# Nanobody variants against the transcriptional repressor NrdR

The target is the transcriptional repressor NrdR: MQCPRCKHKNSKVLESRTTQEDHAIRRRRECLSCHFRFSTYEQVEILDLSVIKRDGRREPYYFEKLYNGIVKAFEKRPDTEKDIRRFAESIERDIHKKAKGGEVKSSEIGAIVIKRLKRKDPVAYLRFASVYLQFQDIKDFEEAINVFPNYKIQNKKTINN

The starting nanobody, numbered sequentially along its chain: QLQLVETGGGLVKPGGSLRLSCVVSGFTSNPYILAWVRQAPGKELEWVSSIVLIDGRIYYEDSVKGRFTISTDNAKNTLYLQMSSLKPEDTAVYYCAREKLRFWTFGGNNMHWGQGTQVTVSS

Folding the sequences together gives this model.
């Protein structure tokens, strides 16, 4: 880590703190050459992740799409904003784990979210599902449900009613 | 309602530069994604670059990294794409697009876009 004043490459750490719910470390450093004191911010670098849409097109994975969906699912639930963000971040880690070569299908994201919501809070799960039914792309939701080995819905009976 | 107006296209030689602009007009700017997408002759739409307005996160398609720079002037609701080291493969109609930060847009095509601006890279 180069000193911002003299560009010397070595510094000693004076203090470390975790920040951002344990996803980053802030360190106070002192340059071993010029003794200038500065702070560094160390964060896990998340690899570039692409989403493969139903029609085969690619777009970036946007965490805020996931987070906004989780926030909506927990509306009126007792969980704090910090709890909800931590939960969304744990789902993001599952998505990264599922990805192959930096790519993940939109249906796989849906399946992960549905599995995690159902286990975490069945009410939040039902709220999430009800929001999904209001959108034109209901097939992504159906596909996400059907990916779970132990969670199958007979779509014809449910939809045709 | 929402309007997206692209400008700045043109004819340029390989290795040249262009700056595309997009004015986003309409009601309230809320948290959303602004993007550049392109369509080469006879090809499907390809995402090029995007910026998430709420936190400023920026994304590039691999083939344009280091050559293209996306930016915004949030006070003017204007999106820019500075293109440099242009290649014939960059020839396309470039569209400015907006996508909502909603979970269901992971799977579907929920972008709104303008009429596009032609970029032609030719000797």

All structures and all changes in binding described here are computed predictions, and none has been checked by experiment.

## CDR3 and the charged residues facing it

The first step replaces G with L at position 107 in CDR3, and the variant scores far below the starting design. G107 has no stable contact with the target, and with leucine the nanobody cannot be placed reliably. The loop may not accommodate this side chain, but the contacts offer no explanation.

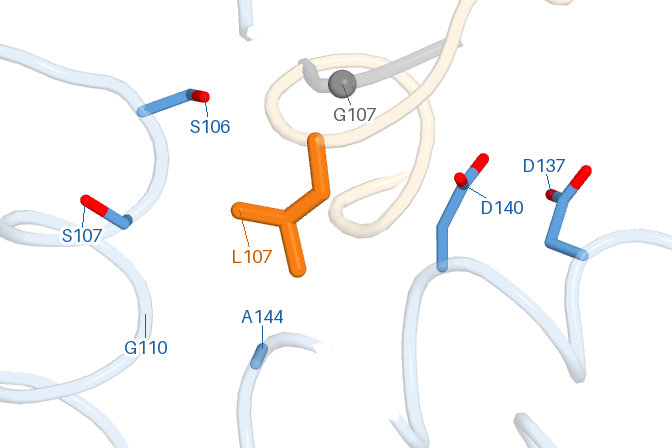
G to L at position 107, with the old side chain in gray, the new one in orange and target residues, including S106, S107 and G110, in blue. Here and below, any dashes link polar atoms that lie close in one sampled model; the text goes by what most predictions agree on, which may be fewer bonds.

Combining E to D at position 99 with G to P at position 107 gives a far poorer predicted binder. In the parent sequence, E99 forms salt bridges with target K53 and K65, while the variant has no dependable placement. The shorter aspartate may fall short of the lysines, although this step does not separate the two replacements.

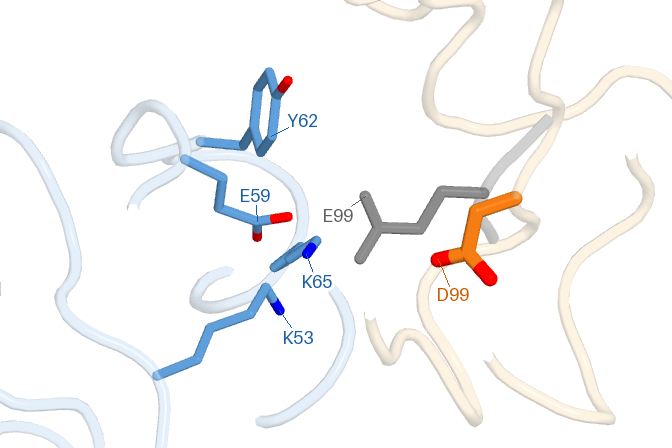
E to D at position 99, overlaid on the earlier pose beside target K53, E59, Y62 and K65.

E to K at position 99, together with T to D at position 105, is predicted to impair binding severely. T105 has no persistent partner beforehand, and no reliable complex emerges afterward. Lysine at 99 would bring a positive charge toward target K53 and K65, a plausible liability that is not tested alone.

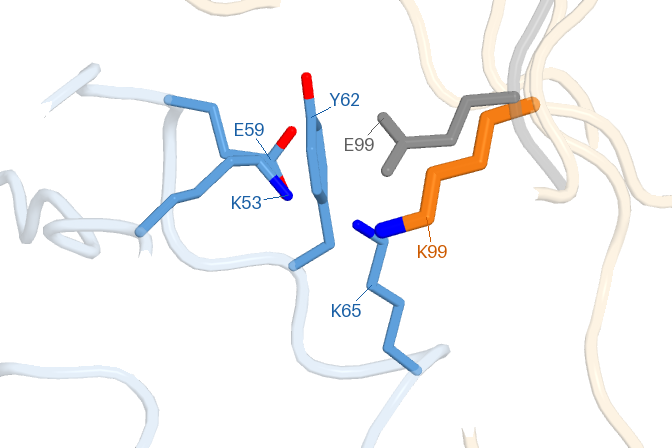
E to K at position 99, overlaid on the earlier pose beside target K53, E59, Y62 and K65.

## CDR2 and the target surface from P60 to E64

With D to T at position 55 in CDR2 and G to P at position 107, the design scores above the start and becomes the parent sequence. D55 sits near the like charge of target E64, whereas the neutral T55 rests against that glutamate and hydrogen bonds to it. P107 gains a contact with target Q134. The pose shifts, bringing binder V52 against target E64 and binder L101 against target K65, while the L101 backbone loses its hydrogen bond to target N68. Relief of charge repulsion and a stiffer CDR3 could both contribute.

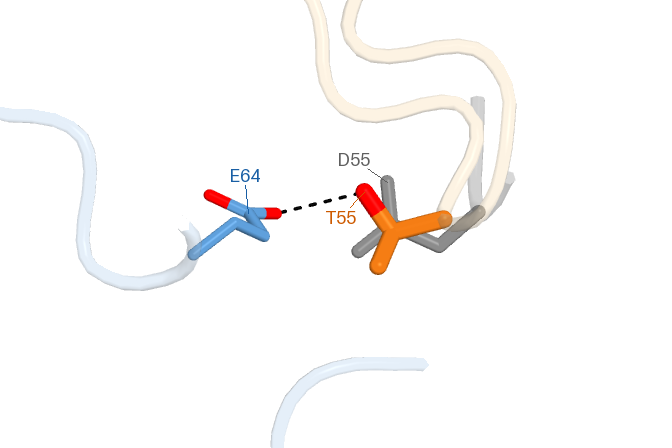
D to T at position 55 beside target E64, with the old binder overlaid on the new pose.

The next step pairs T to L at position 55 with Y to I at position 59 and scores far below the new parent sequence. Both original side chains hydrogen bond to target E64, and Y59 also lies against target P60 and Y62. Neither replacement has a hydroxyl group, which may be why the model finds no convincing arrangement.

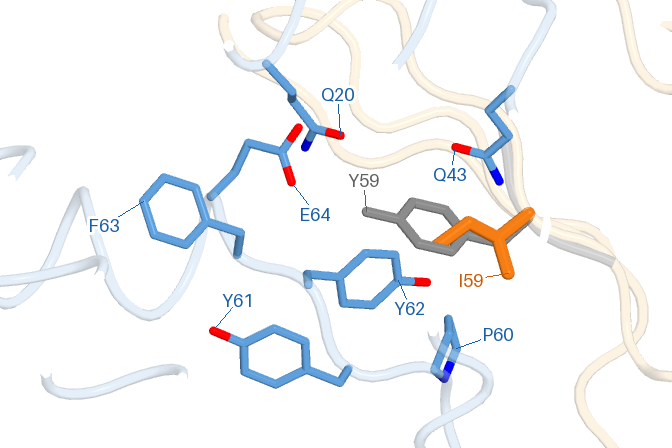
Y to I at position 59, overlaid on the earlier pose near target P60, Y62 and E64.

On its own, Y to D at position 59 makes a much poorer predicted binder. The ring that covers target P60 and Y62 is gone, and the nanobody's position becomes uncertain. A small acid probably suits neither those rings nor the nearby target E64.

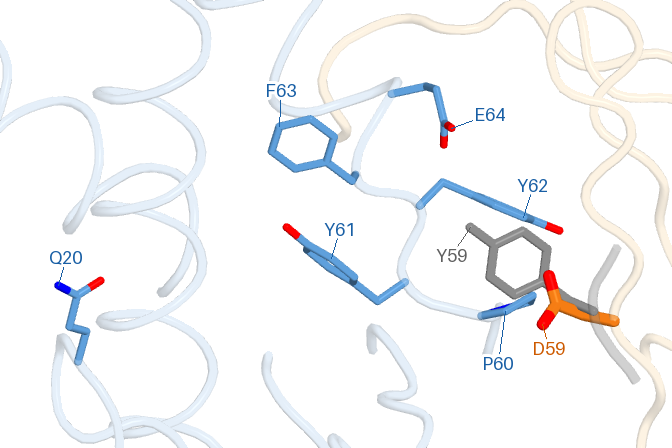
Y to D at position 59, with target P60, Y61, Y62, F63 and E64.

## The CDR3 tip and the CDR2 flank

Changing R to Y at position 102 in CDR3 leaves predicted binding about the same, and the replacement is not kept. R102 lies near the like charge of target K72, while the tyrosine only grazes target K65 and N68. The backbone hydrogen bond from binder L101 to target N68 returns, but neither that nor the removal of the charge appears to matter much.

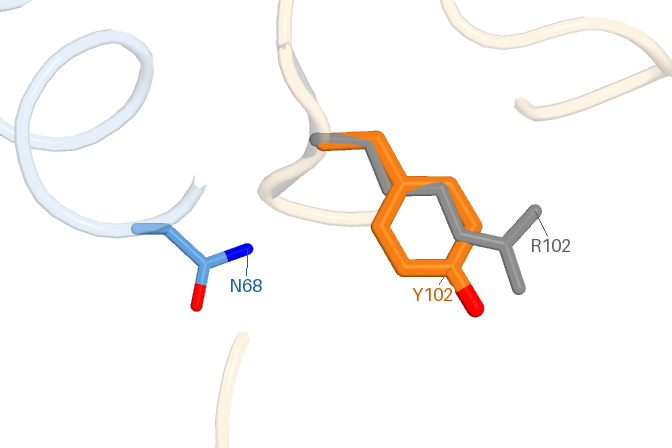
R to Y at position 102 beside target N68.

V to P at position 52, made with F to L at position 103, is predicted to impair binding greatly. In the parent sequence, F103 fills a largely hydrophobic pocket formed by target L66, G69, I109, G110, V113, F128 and Y132. Leucine reaches only F128. In CDR2, proline keeps valine's contact with target E64 but loses target Y62. The pose shifts, separating binder Y59 from target P60 and breaking the salt bridge from binder E99 to target K53. An underfilled pocket is a likely cause, though proline may also distort CDR2.

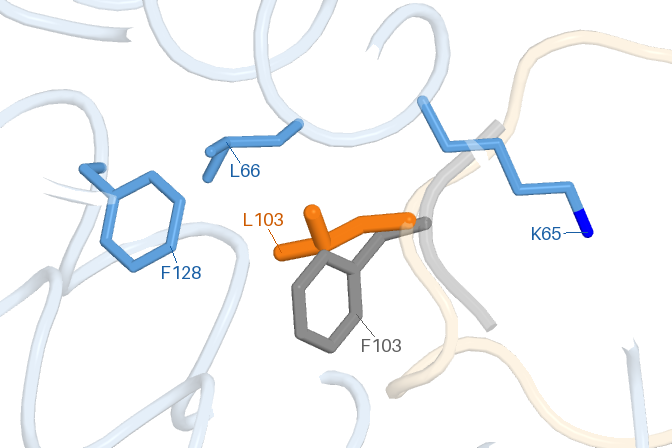
F to L at position 103 near target K65, L66 and F128, with the old binder overlaid on the new pose.

The single replacement of W to I at position 104 scores far below the parent sequence. W104 nestles among target V51, Y61, Y62, K65, L66, S106 and I109 and hydrogen bonds to target E59. With isoleucine, no trustworthy complex is predicted. The site appears to need the broad indole ring, which offers both a nonpolar face and a hydrogen bond donor.

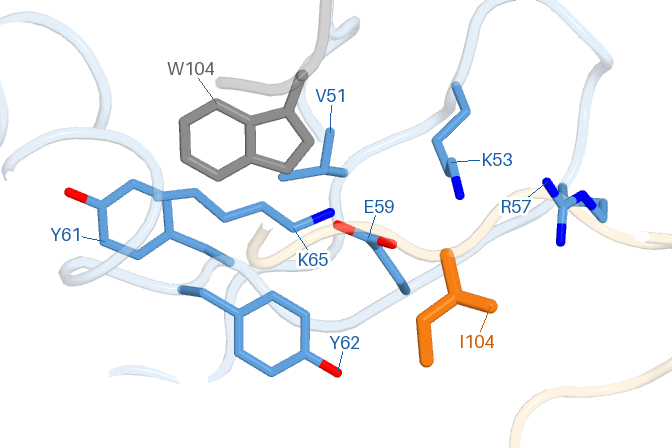
W to I at position 104, overlaid on the earlier pose among target V51, E59, Y61, Y62 and K65.

A poorer predicted binder results from Y to W at position 59. Tryptophan still covers target P60 and Y62 but lacks tyrosine's hydrogen bond to target E64. As the pose shifts, binder V52, L101 and F103 lose touch with target Y62, K65 and G69, respectively, although other contacts form with target K65 and N68. The setback is smaller than with aspartate, suggesting that an aromatic ring supplies part of what this position needs.

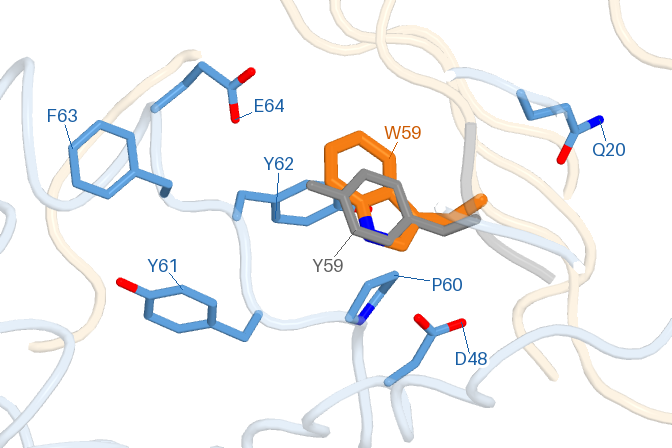
Y to W at position 59, with target P60, Y62 and E64 among the surrounding residues.

R to K at position 57 in CDR2 scores about level with the parent sequence, which stays in place. The binder's arginine only brushes target F63 and E64, and lysine finds no lasting partner. Contacts around target K65, S106 and Y132 rearrange with no evident net effect.

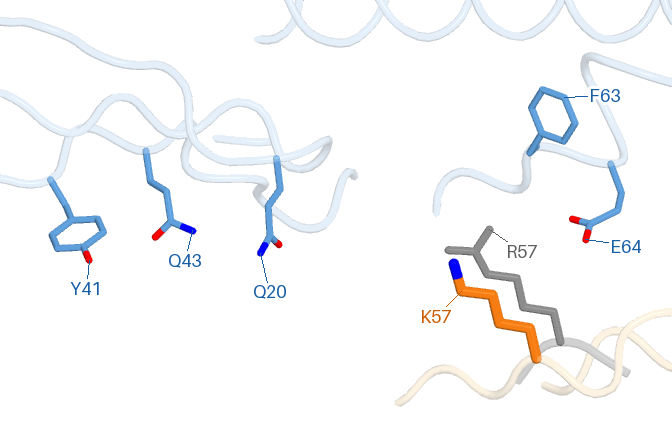
R to K at binder position 57, with target Q20, Y41, Q43, F63 and E64.

Predicted binding falls sharply with W to M at position 104. Of tryptophan's partners, methionine retains only target I109, and the hydrogen bond to target E59 disappears. In the shifted pose, binder E99 loses target K53 and binder F103 loses target G110. Taken with the isoleucine result, this suggests that hydrophobicity cannot substitute for the size and shape of the indole.

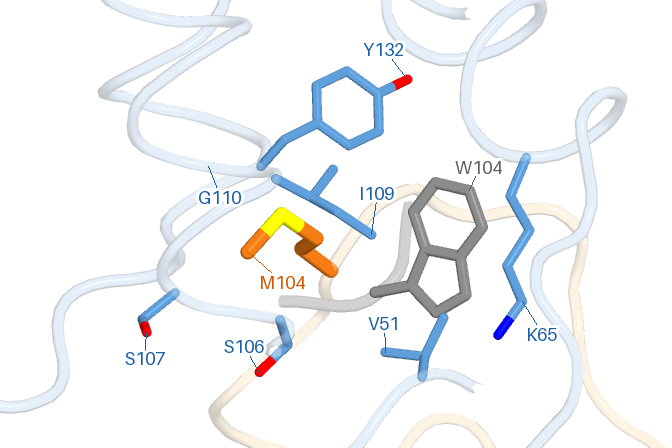
W to M at position 104, near target V51, K65, S106 and I109.

A variant carrying R to A at position 57 and F to I at position 103 scores far below the parent sequence. Alanine, like the arginine before it, makes only marginal contact. Isoleucine meets target K65, L66 and F128 in a shifted pose but misses the rest of the pocket, including target I109, V113 and Y132. The lost ring is the likelier cause, though neither replacement at 103 is tested alone.

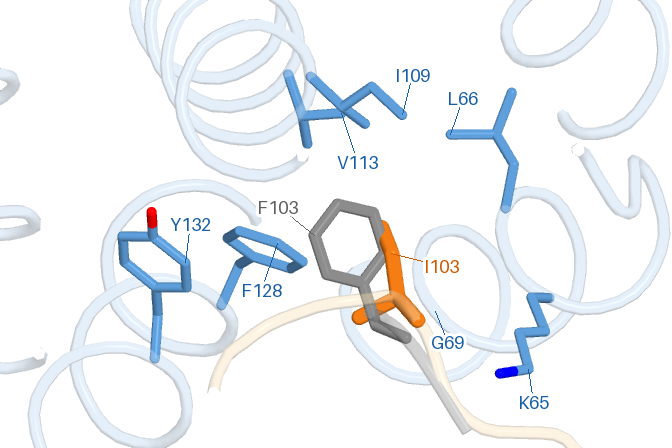
F to I at position 103, among target L66, G69, I109, V113, F128 and Y132.

## The polar rim of the site

T to D at position 105, this time alone, is predicted to improve binding greatly and is carried forward. Threonine only skims target R54, S106 and Y132. Aspartate settles against R54, forms a salt bridge with it and hydrogen bonds to S106, so its carboxylate seems well matched to this spot. Binder F106 and P107 also gain contacts with target F128 and V131, respectively. The gain comes despite the loss of the salt bridge from binder E99 to target K53. It also points to lysine at 99 as the trouble in the earlier pairing, although the parent sequence has since changed.

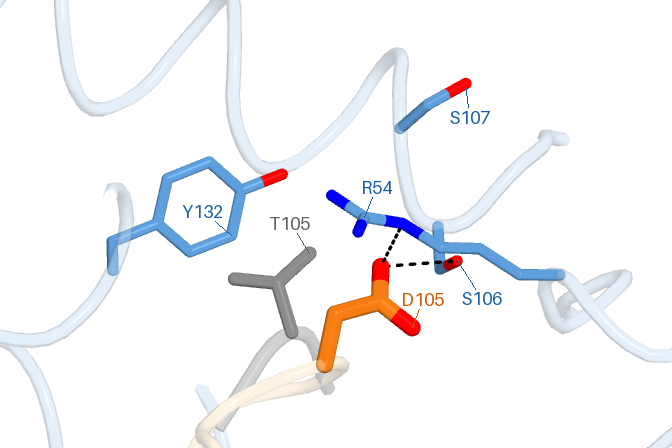
T to D at position 105, with target R54, S106, S107 and Y132.

L to A at position 101 makes no appreciable difference to predicted binding, so leucine stays. L101 leans on target E64 and K65, while alanine keeps the E64 contact and hydrogen bonds through its backbone to target N68. A large side chain seems unnecessary here.

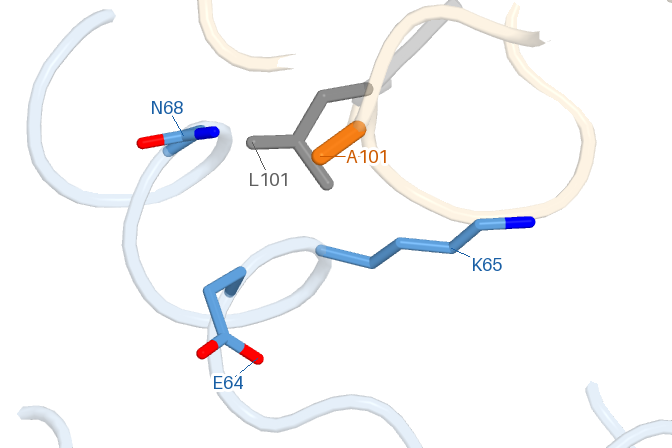
L to A at position 101, with target E64, K65 and N68.

Together, I to Y at position 33 in CDR1 and R to S at position 57 yield a far poorer predicted binder. Tyrosine preserves isoleucine's contacts with target Y62 and K65 and adds a hydrogen bond to target E59. In this parent sequence, binder R57 forms a salt bridge with target E64, which serine scarcely reaches. That loss or crowding by tyrosine could be responsible, but polar contacts with target K53 and N68 also return, so the contacts do not readily explain so large a drop.

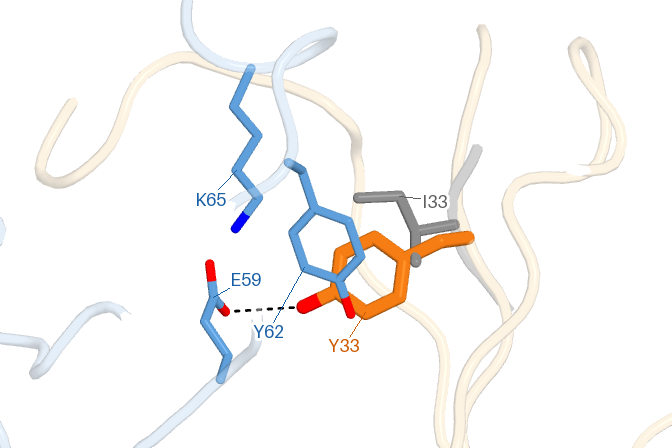
I to Y at position 33, with target E59, Y62 and K65.

Introducing T to D at position 55 and L to D at position 101 puts the design far below the parent sequence in predicted binding. Both original residues touch target E64, and the variant cannot be positioned with any certainty. The added carboxylates probably repel that glutamate, though their separate effects are unknown.

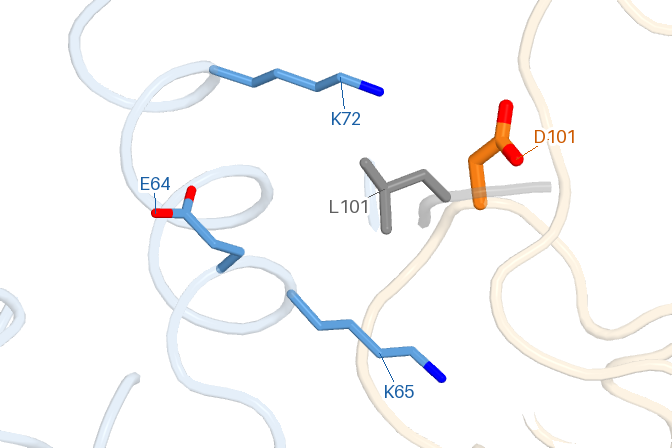
L to D at position 101, with target E64, K65 and K72.

P to N at position 31 in CDR1, combined with M to E at position 111 in CDR3, gives a better predicted binder, and both replacements are kept. P31 has no regular contact, and N31 only brushes target N68. Where M111 hardly reaches target R57, E111 forms salt bridges with target K53 and R57. These charge pairs are the more apparent explanation, but a contribution from N31 cannot be excluded.

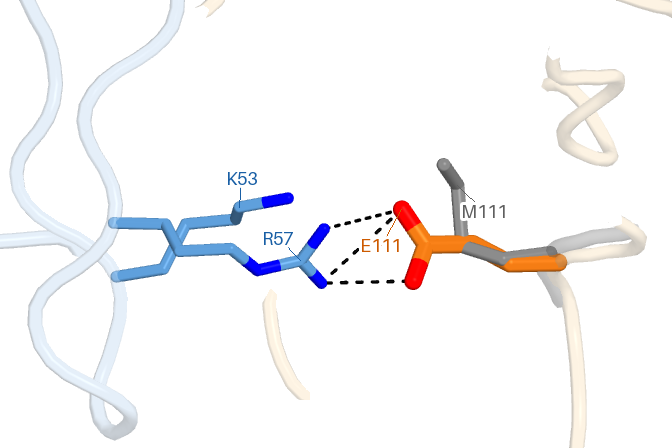
M to E at position 111, with target K53 and R57.

## The whole interface

The best design scores far above the start and carries N31, T55, D105, P107 and E111: QLQLVETGGGLVKPGGSLRLSCVVSGFTSNNYILAWVRQAPGKELEWVSSIVLITGRIYYEDSVKGRFTISTDNAKNTLYLQMSSLKPEDTAVYYCAREKLRFWDFPGNNEHWGQGTQVTVSS

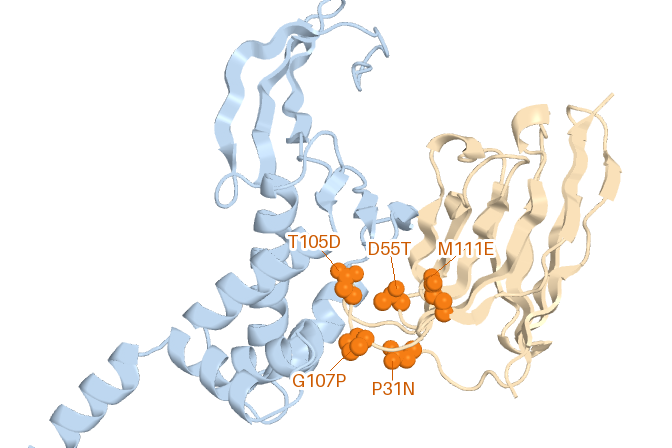
The final complex, with the target in pale blue, the binder in pale orange and the side chains that differ from the start as orange spheres.

The predictions favor an aromatic core in CDR3, with binder F103 in the pocket between the target's helices and binder W104 beside it, hydrogen bonded to target E59. The evidence is most direct for W104. Binder I33, W47, S50, V52 and Y59 form a second patch over target P60 and Y62, and tyrosine is the best residue tried at 59.

Around this core, the predictions favor polar side chains matched to their neighbors. The clearest case is an acid at binder position 105, facing target R54. Combined replacements also support glutamate at 111 for target K53 and R57, glutamate at 99 for target K65, a small neutral hydrogen bond donor at 55 for target E64, and proline at 107. There is some freedom at the edges, where the binder tolerates lysine at 57, alanine at 101 and tyrosine at 102 in the backgrounds tested.

The predictions argue against aliphatic side chains at binder positions 103 and 104, leucine at 107, a shortened or reversed charge at 99, and acids at 55, 59 or 101, all three of which lie close to target E64.